Side-chain swaps in a nanobody against an Anaerolineae AraC effector-binding domain

The starting design was a 125-residue nanobody, modelled against an AraC effector-binding domain-containing protein from Anaerolineae, with CDR3 supplying much of the interface. Every structure here, and every gain, loss or tie, was computed rather than measured.

Target sequence: MSGTLIKDVQIEKLAPMRVASLAITSESPEHEATEKLIAWARPLGQLDRPFRFFGYDNCQPHPNHKYTTWVTVEPWVRASGDVEIIDFSGGLYATIDCFNVEEISPGWGHLVEWLKASDYQFGEQPSLEEHLNVLGETPRFKLYLSIKP

Starting nanobody: QVQLVESGGGSVQAGGSLRLSCAASGSTSSINVMGWFRQAPGKEREGVAALQVLRGKTYYADSVKGRFTVSLDNAKNTVYLQMNSLKPEDTALYYCAARRFGSSRSRSEERLYYWGQGTQVTVSA

This is the structural model for those sequences.
Amino acid sequence: MSGTLIKDVQIEKLAPMRVASLAITSESPEHEATEKLIAWARPLGQLDRPFRFFGYDNCQPHPNHKYTTWVTVEPWVRASGDVEIIDFSGGLYATIDCFNVEEISPGWGHLVEWLKASDYQFGEQPSLEEHLNVLGETPRFKLYLSIKP
Amino acid sequence: QVQLVESGGGSVQAGGSLRLSCAASGSTSSINVMGWFRQAPGKEREGVAALQVLRGKTYYADSVKGRFTVSLDNAKNTVYLQMNSLKPEDTALYYCAARRFGSSRSRSEERLYYWGQGTQVTVSA
Repeated sequence: MSGTLIKDVQIEKLAPMRVASLAITSESPEHEATEKLIAWARPLGQLDRPFRFFGYDNCQPHPNHKYTTWVTVEPWVRASGDVEIIDFSGGLYATIDCFNVEEISPGWGHLVEWLKASDYQFGEQPSLEEHLNVLGETPRFKLYLSIKP
Repeated sequence: QVQLVESGGGSVQAGGSLRLSCAASGSTSSINVMGWFRQAPGKEREGVAALQVLRGKTYYADSVKGRFTVSLDNAKNTVYLQMNSLKPEDTALYYCAARRFGSSRSRSEERLYYWGQGTQVTVSA
């Protein structure tokens, strides 16, 4: 074994969240969306407090691939520039932890296999990638596959 | 690893039809989109049609809307492209492509894809 941690799929309900949202359509939208949203949030003090950071793609092929990032924000924060404010309603998710970037693709595969073997259906909300150390050098992630009964 | 094998290419007169098939094998659970690209001589490769594996939603280039249909047989891990009302400008090498889930650390959309070898479609006037 390569030292990869054994992971269990969990079922979680995400509570509603107020998020700042930035969507990028480009050749490398994931990196660009992350950097730009961080740069936008930092002068507003939103990274100097507990926050959550997410991303998801629109599941479309090039050239229409778009990646959206979210950062949780305080109630007084307003939209500006290309950043929108969204009240995400939450939802039901199957989740798995990823301890490095290399685990992300297999992690999605594991969640999909779990879903096919379950009594759940694929849900209507975006399937999310939570960045648990977005400002640090050691990336950690949690994957959220949208599900419904 | 995912391997993609296309079939169904060939020559047809304008107005005719062809059906392309692409069988996927290997670690297919991480694939979120399957679809078709094409490349004519001297042109850049362009997306033709795609299907989201889990939701079944389809996407088409404007030049093929209403004429081409993409579909998936999940039991066989096979995506199809039904091409009707073919035109000479549809002449190209058609590639099956499978896109895996992206990540915030991806450097390029291109690296998310597995590609087939291509199958030639030739439409004569």

Numbering runs sequentially along each chain, without an antibody scheme. In CDR3, the binder's R99 formed a salt bridge with target D57, F101 lay against target W108 and V112, and R105 rested on target V101 and F141. CDR2 reached both the target's N58 to P61 loop and the area around its F122, while CDR1 met the helix carrying target G109 and E113. Each swap was made on the binder and compared with the running best, initially this design.

1. G102H was worth a look, because it was predicted to impair binding. This CDR3 glycine had only grazed target E30, D57, I104, W108 and E129, and with histidine no reliable pose emerged. A residue with so many near neighbours probably had no room for a ring, or needed glycine's backbone freedom.

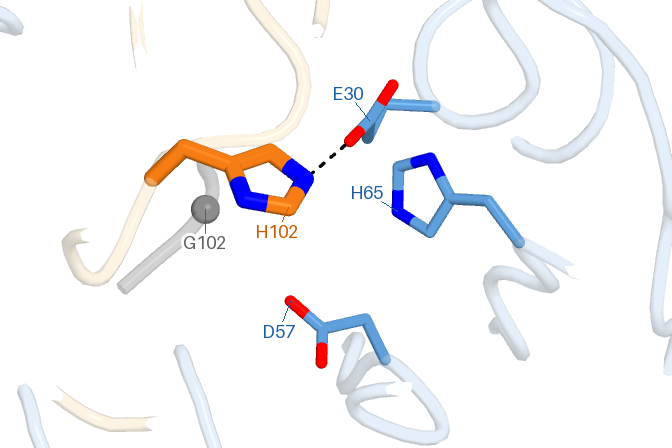
G102H near target E30, D57 and H65, with the old side chain gray, the new one orange and target residues blue. Only one of the repeated predictions is pictured each time, with dashes for its possible hydrogen bonds; the description keeps to bonds found in a majority of the models.

2. Status of E109N: predicted affinity was about level with the running best, which stayed in place. The CDR3 glutamate had leaned on target H65 and shared a backbone hydrogen bond with target E27, but sat near the like charge of target E30. Asparagine held no stable contact, while binder R99 picked up target C59 and Q60. Losses and gains may have cancelled.

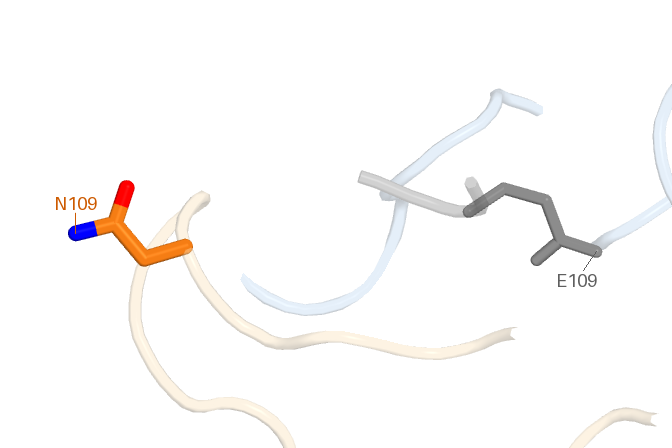
E109N, with the old binder overlaid on the new pose and no target residue near enough to draw.

3. When Y59E was applied, the modelled binding weakened. The CDR2 tyrosine had rested against target Q60, and glutamate kept that contact and added a hydrogen bond to it. Elsewhere, binder S104 gained a backbone hydrogen bond to target E30, and binder Q52 lost one to the backbone of target C59. These changes did not clearly explain the drop, though an acid may be a poor substitute for a broad ring beside an acidic target surface.

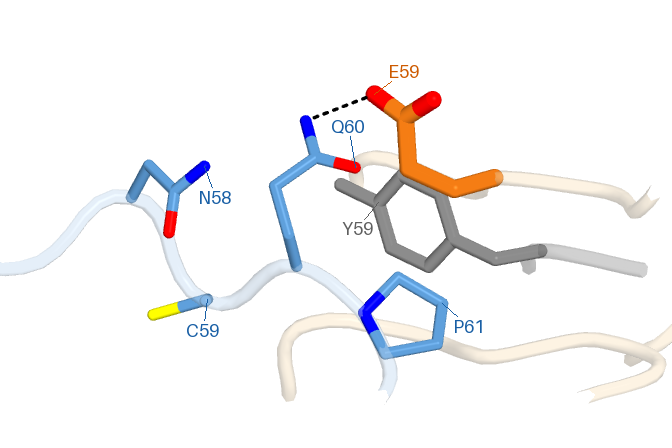
Y59E beside target N58, C59, Q60 and P61.

4. S106Q merited a look, as it left predicted binding about where it was and so was not kept. The CDR3 serine had just brushed target E30, and glutamine did no more than brush target S28 and V101. Binder S103 gained a hydrogen bond to target E129, but the longer polar side chain itself apparently found nothing to hold.

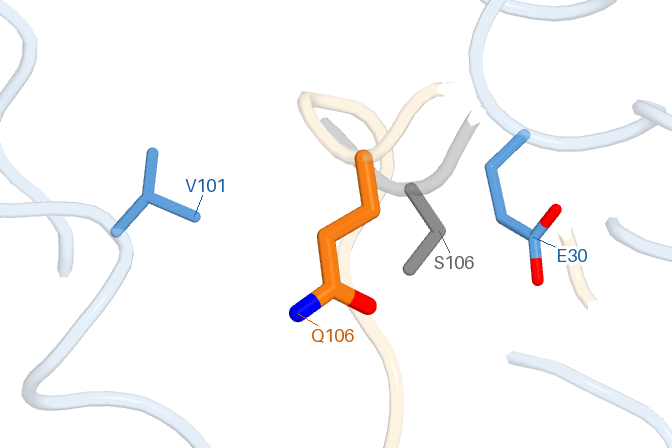
S106Q with target E30 and V101.

5. Status of R99P: predicted affinity fell far below the running best. Besides its salt bridge to target D57, this CDR3 arginine had packed against and hydrogen-bonded to target H65. The proline variant gave no trustworthy pose. Proline removes the charge and also constrains the backbone, so either effect could have been responsible.

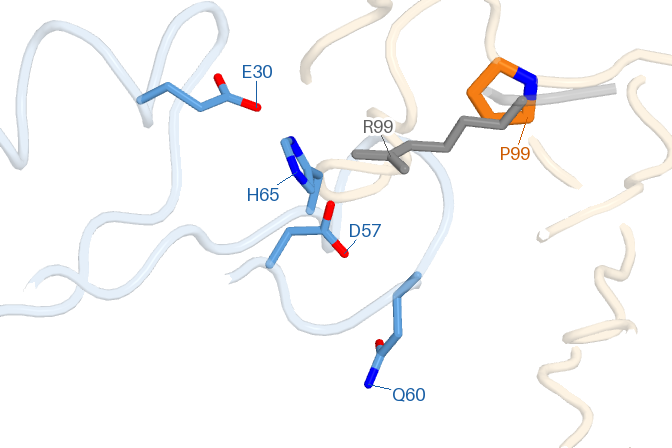
R99P overlaid on the earlier design's pose, with target E30, D57, Q60 and H65.

6. With F101L applied, the computed interaction weakened. The CDR3 phenylalanine had spanned target W108 and V112, whereas leucine reached only W108. Both side chains are hydrophobic, so the likely problem was that leucine covered less of this nonpolar patch and offered no flat ring.

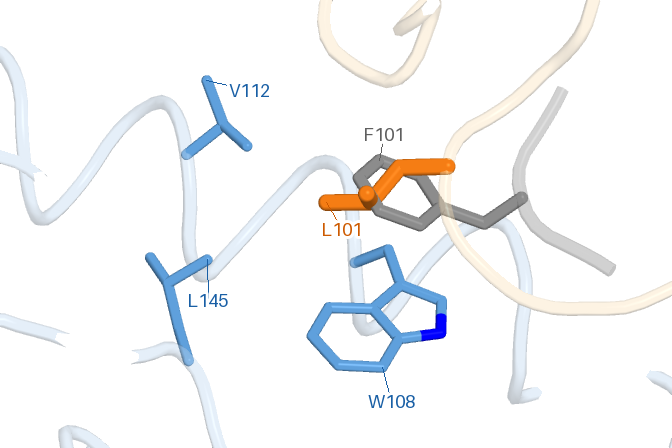
F101L facing target W108, V112 and L145.

7. L54F deserved a look, because it lowered predicted binding. Phenylalanine touched the same target residues as the CDR2 leucine, V112 and F122, but the surroundings changed. Binder R55 came off target F122, S29 came off target G109, and Q52 lost its hydrogen bond to target C59. New packing of binder F37 on target P61 and R100 on target S105 did not compensate. The larger ring may have nudged its neighbours out of place.

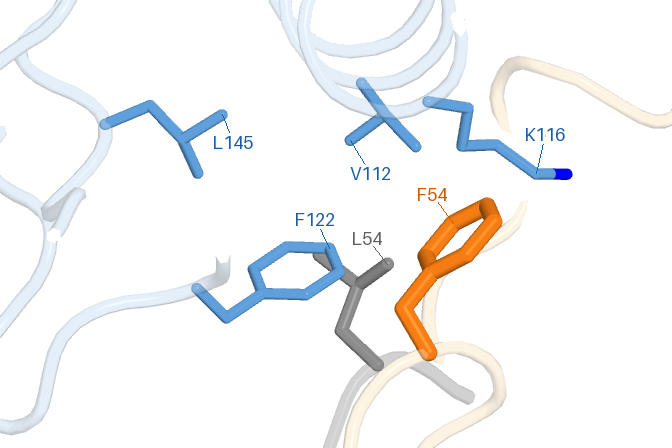
L54F among target V112, K116, F122 and L145.

8. Status of S29E: predicted affinity diminished versus the running best. The CDR1 serine had sat against target G109 and E113 and hydrogen-bonded to E113. Glutamate kept the packing but lost the bond. That loss, perhaps compounded by putting one acid beside another, was a plausible cause.

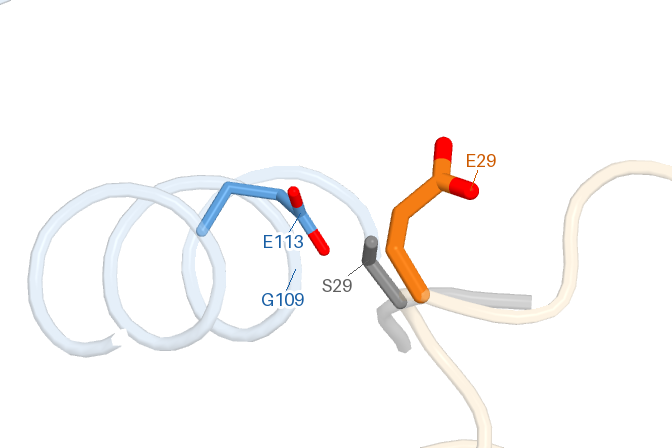
S29E next to target G109 and E113.

9. When L54V was applied, modelled binding weakened sharply, and no dependable pose was found. Valine is shorter than leucine and branches nearer the backbone, so it may have failed to reach target V112 and F122. Since phenylalanine had also fared worse, this site seemed to need leucine's size and shape as well as its hydrophobicity.

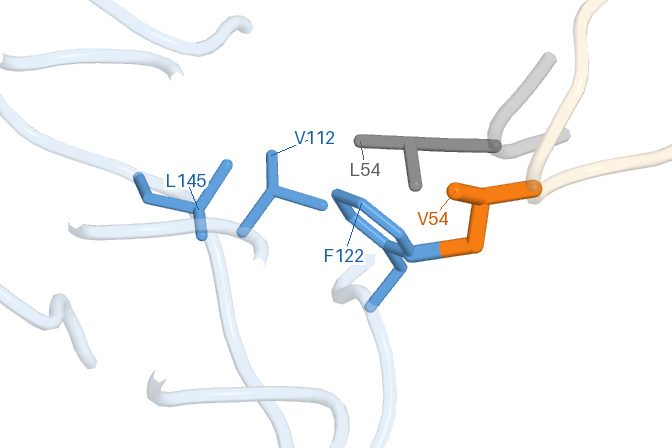
L54V with target V112, F122 and L145.

10. S29K was worth examining, because it reduced predicted binding. A positive charge beside target E113 looked sensible, yet lysine only packed against it, with no salt bridge, and gave up serine's hydrogen bond and its contact with target G109. Binder S103 gained a hydrogen bond to target E129, to no net benefit. With both charges doing worse, serine's small size and well-placed hydroxyl probably mattered most.

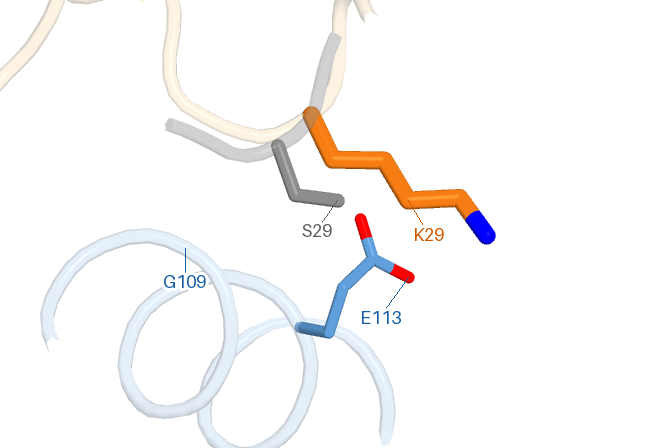
S29K next to target G109 and E113.

11. Status of R107L: predicted affinity was roughly retained, and the starting design remained the running best. This CDR3 arginine had bonded to target S28 through its backbone, and leucine made no lasting contact. Binder F37 gained packing on target P61 and R100 a hydrogen bond to target S105, while Q52 lost its bond to target C59. The arginine side chain seemed to contribute little.

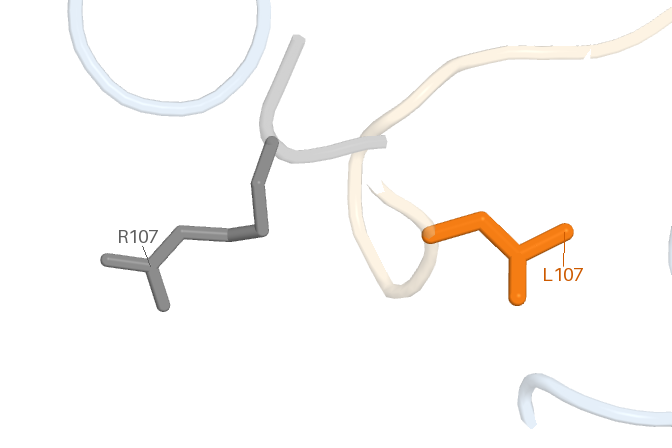
R107L, with the old binder superposed on the new pose and no target residue within drawing range.

12. With F101W applied, modelled binding strengthened, and this variant became the running best. Phenylalanine had covered target W108 and V112. Tryptophan stayed on W108, traded V112 for target S127, and made a backbone hydrogen bond to target S105. Binder Y113 also settled against target P61. The order of leucine, then phenylalanine, then tryptophan suggested that this part of the target rewarded a broad aromatic surface.

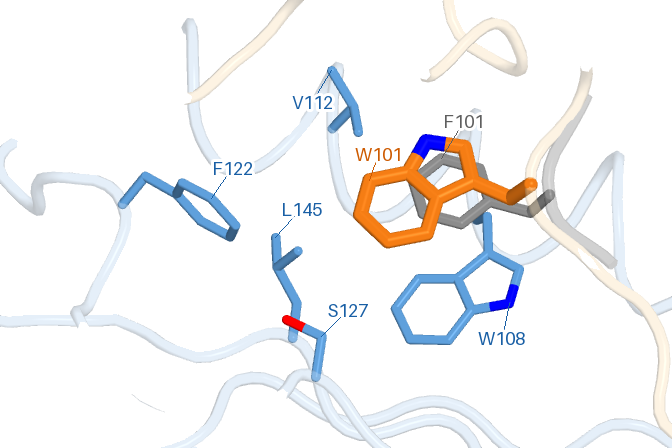
F101W among target W108, V112, F122, S127 and L145.

13. S106Y, made on top of F101W, was worth a look, because it greatly improved predicted binding and was carried forward. Serine had only skimmed target S28 and E30, but tyrosine packed against target V101, P139 and F141. Binder W101 also reached target L145, R100 met target S105, and S103 hydrogen-bonded to target E30. Binder R99 lost its hydrogen bond to target H65, and Y113 left target P61. Since glutamine had changed little here, the gain probably came from an aromatic ring covering the hydrophobic patch.

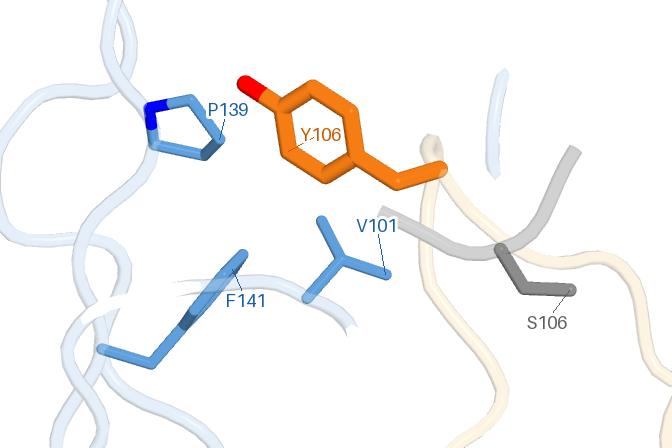
S106Y with target V101, P139 and F141, the old binder overlaid on the new pose.

14. Status of R105W: predicted affinity dropped below the running best. By then this CDR3 arginine lay along target E30, H31 and T34, with a salt bridge to target E35 and a hydrogen bond to the backbone of target V134. Tryptophan kept the packing and extended it to target V101, H131 and F141, but made neither polar interaction. Binder S103 traded its bond to target E30 for contacts with target Y67 and E129, while S29 lost target G109 and W101 lost target S127. Extra packing apparently could not replace the arginine's polar anchors.

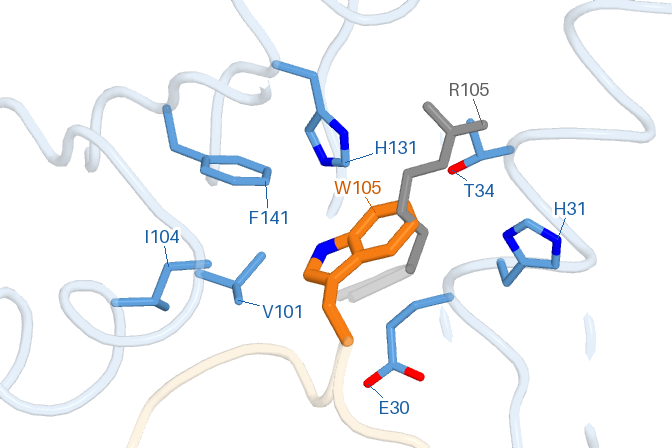
R105W among target E30, H31, T34, V101, I104, H131 and F141.

15. When S108T was applied, modelled binding persisted essentially unchanged, so the swap was not kept. The CDR3 serine had been at the edge of contact with target E30, and threonine packed against it. Binder Q52 also gained a hydrogen bond to the backbone of target N58. An added methyl group against a charged residue presumably offered little.

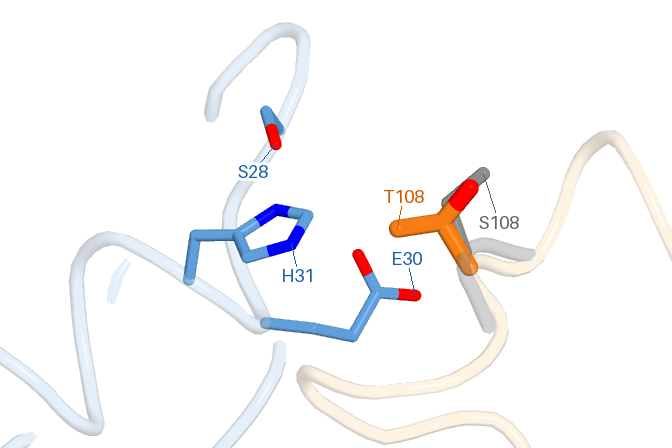
S108T near target S28, E30 and H31.

16. R99E merited a look, because it severely impaired predicted binding. The salt bridge to target D57 became a pairing of like charges, and the pose shifted. Binder S29 lost target G109, S103 lost its bond to target E30, and R100 exchanged packing on target S105 for a hydrogen bond. Together with the proline result, this pointed to the arginine's pairing with target D57 as an anchor.

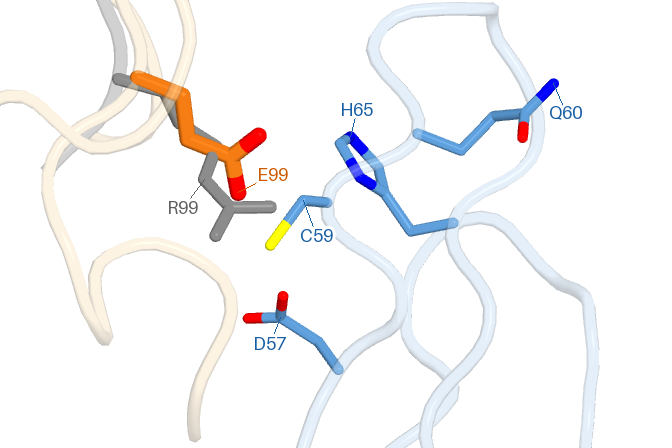
R99E with target D57, C59, Q60 and H65.

The best design overall was F101W+S106Y, which had a confidently modelled interface and was predicted to bind far better than the start.

Final nanobody: QVQLVESGGGSVQAGGSLRLSCAASGSTSSINVMGWFRQAPGKEREGVAALQVLRGKTYYADSVKGRFTVSLDNAKNTVYLQMNSLKPEDTALYYCAARRWGSSRYRSEERLYYWGQGTQVTVSA

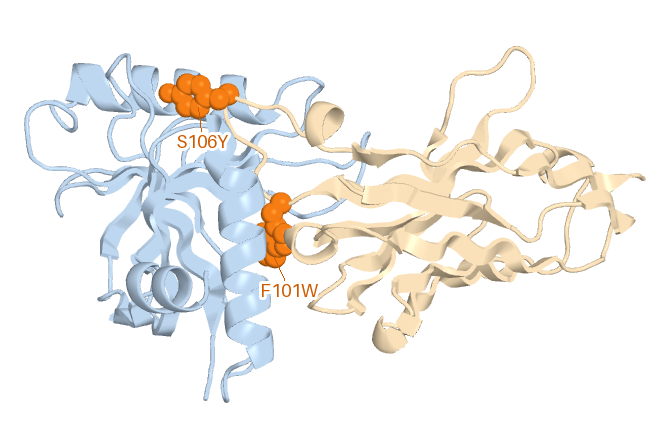
The whole final complex, with the target pale blue, the binder pale orange and the side chains that differ from the start as orange spheres.

For this target, the predictions favored large aromatics at two CDR3 positions: tryptophan at binder 101, against target W108, S127 and L145, and tyrosine at binder 106, against target V101, P139 and F141. They also favored keeping binder R99 and R105, paired with target D57 and E35 respectively. Outside CDR3, the preferred residues were leucine at binder 54 for target V112 and F122, tyrosine at binder 59 for target Q60, and serine at binder 29 for its hydrogen bond to target E113. Binder positions 107, 108 and 109 tolerated the swaps tried without benefiting.

The predictions argued against removing either arginine anchor, shrinking the side chain at binder 101, putting bulk on binder G102, resizing binder L54, or placing a long charged residue at binder 29 or an acid at binder 59. Added bulk was favored where it met a hydrophobic patch and left the salt bridges intact.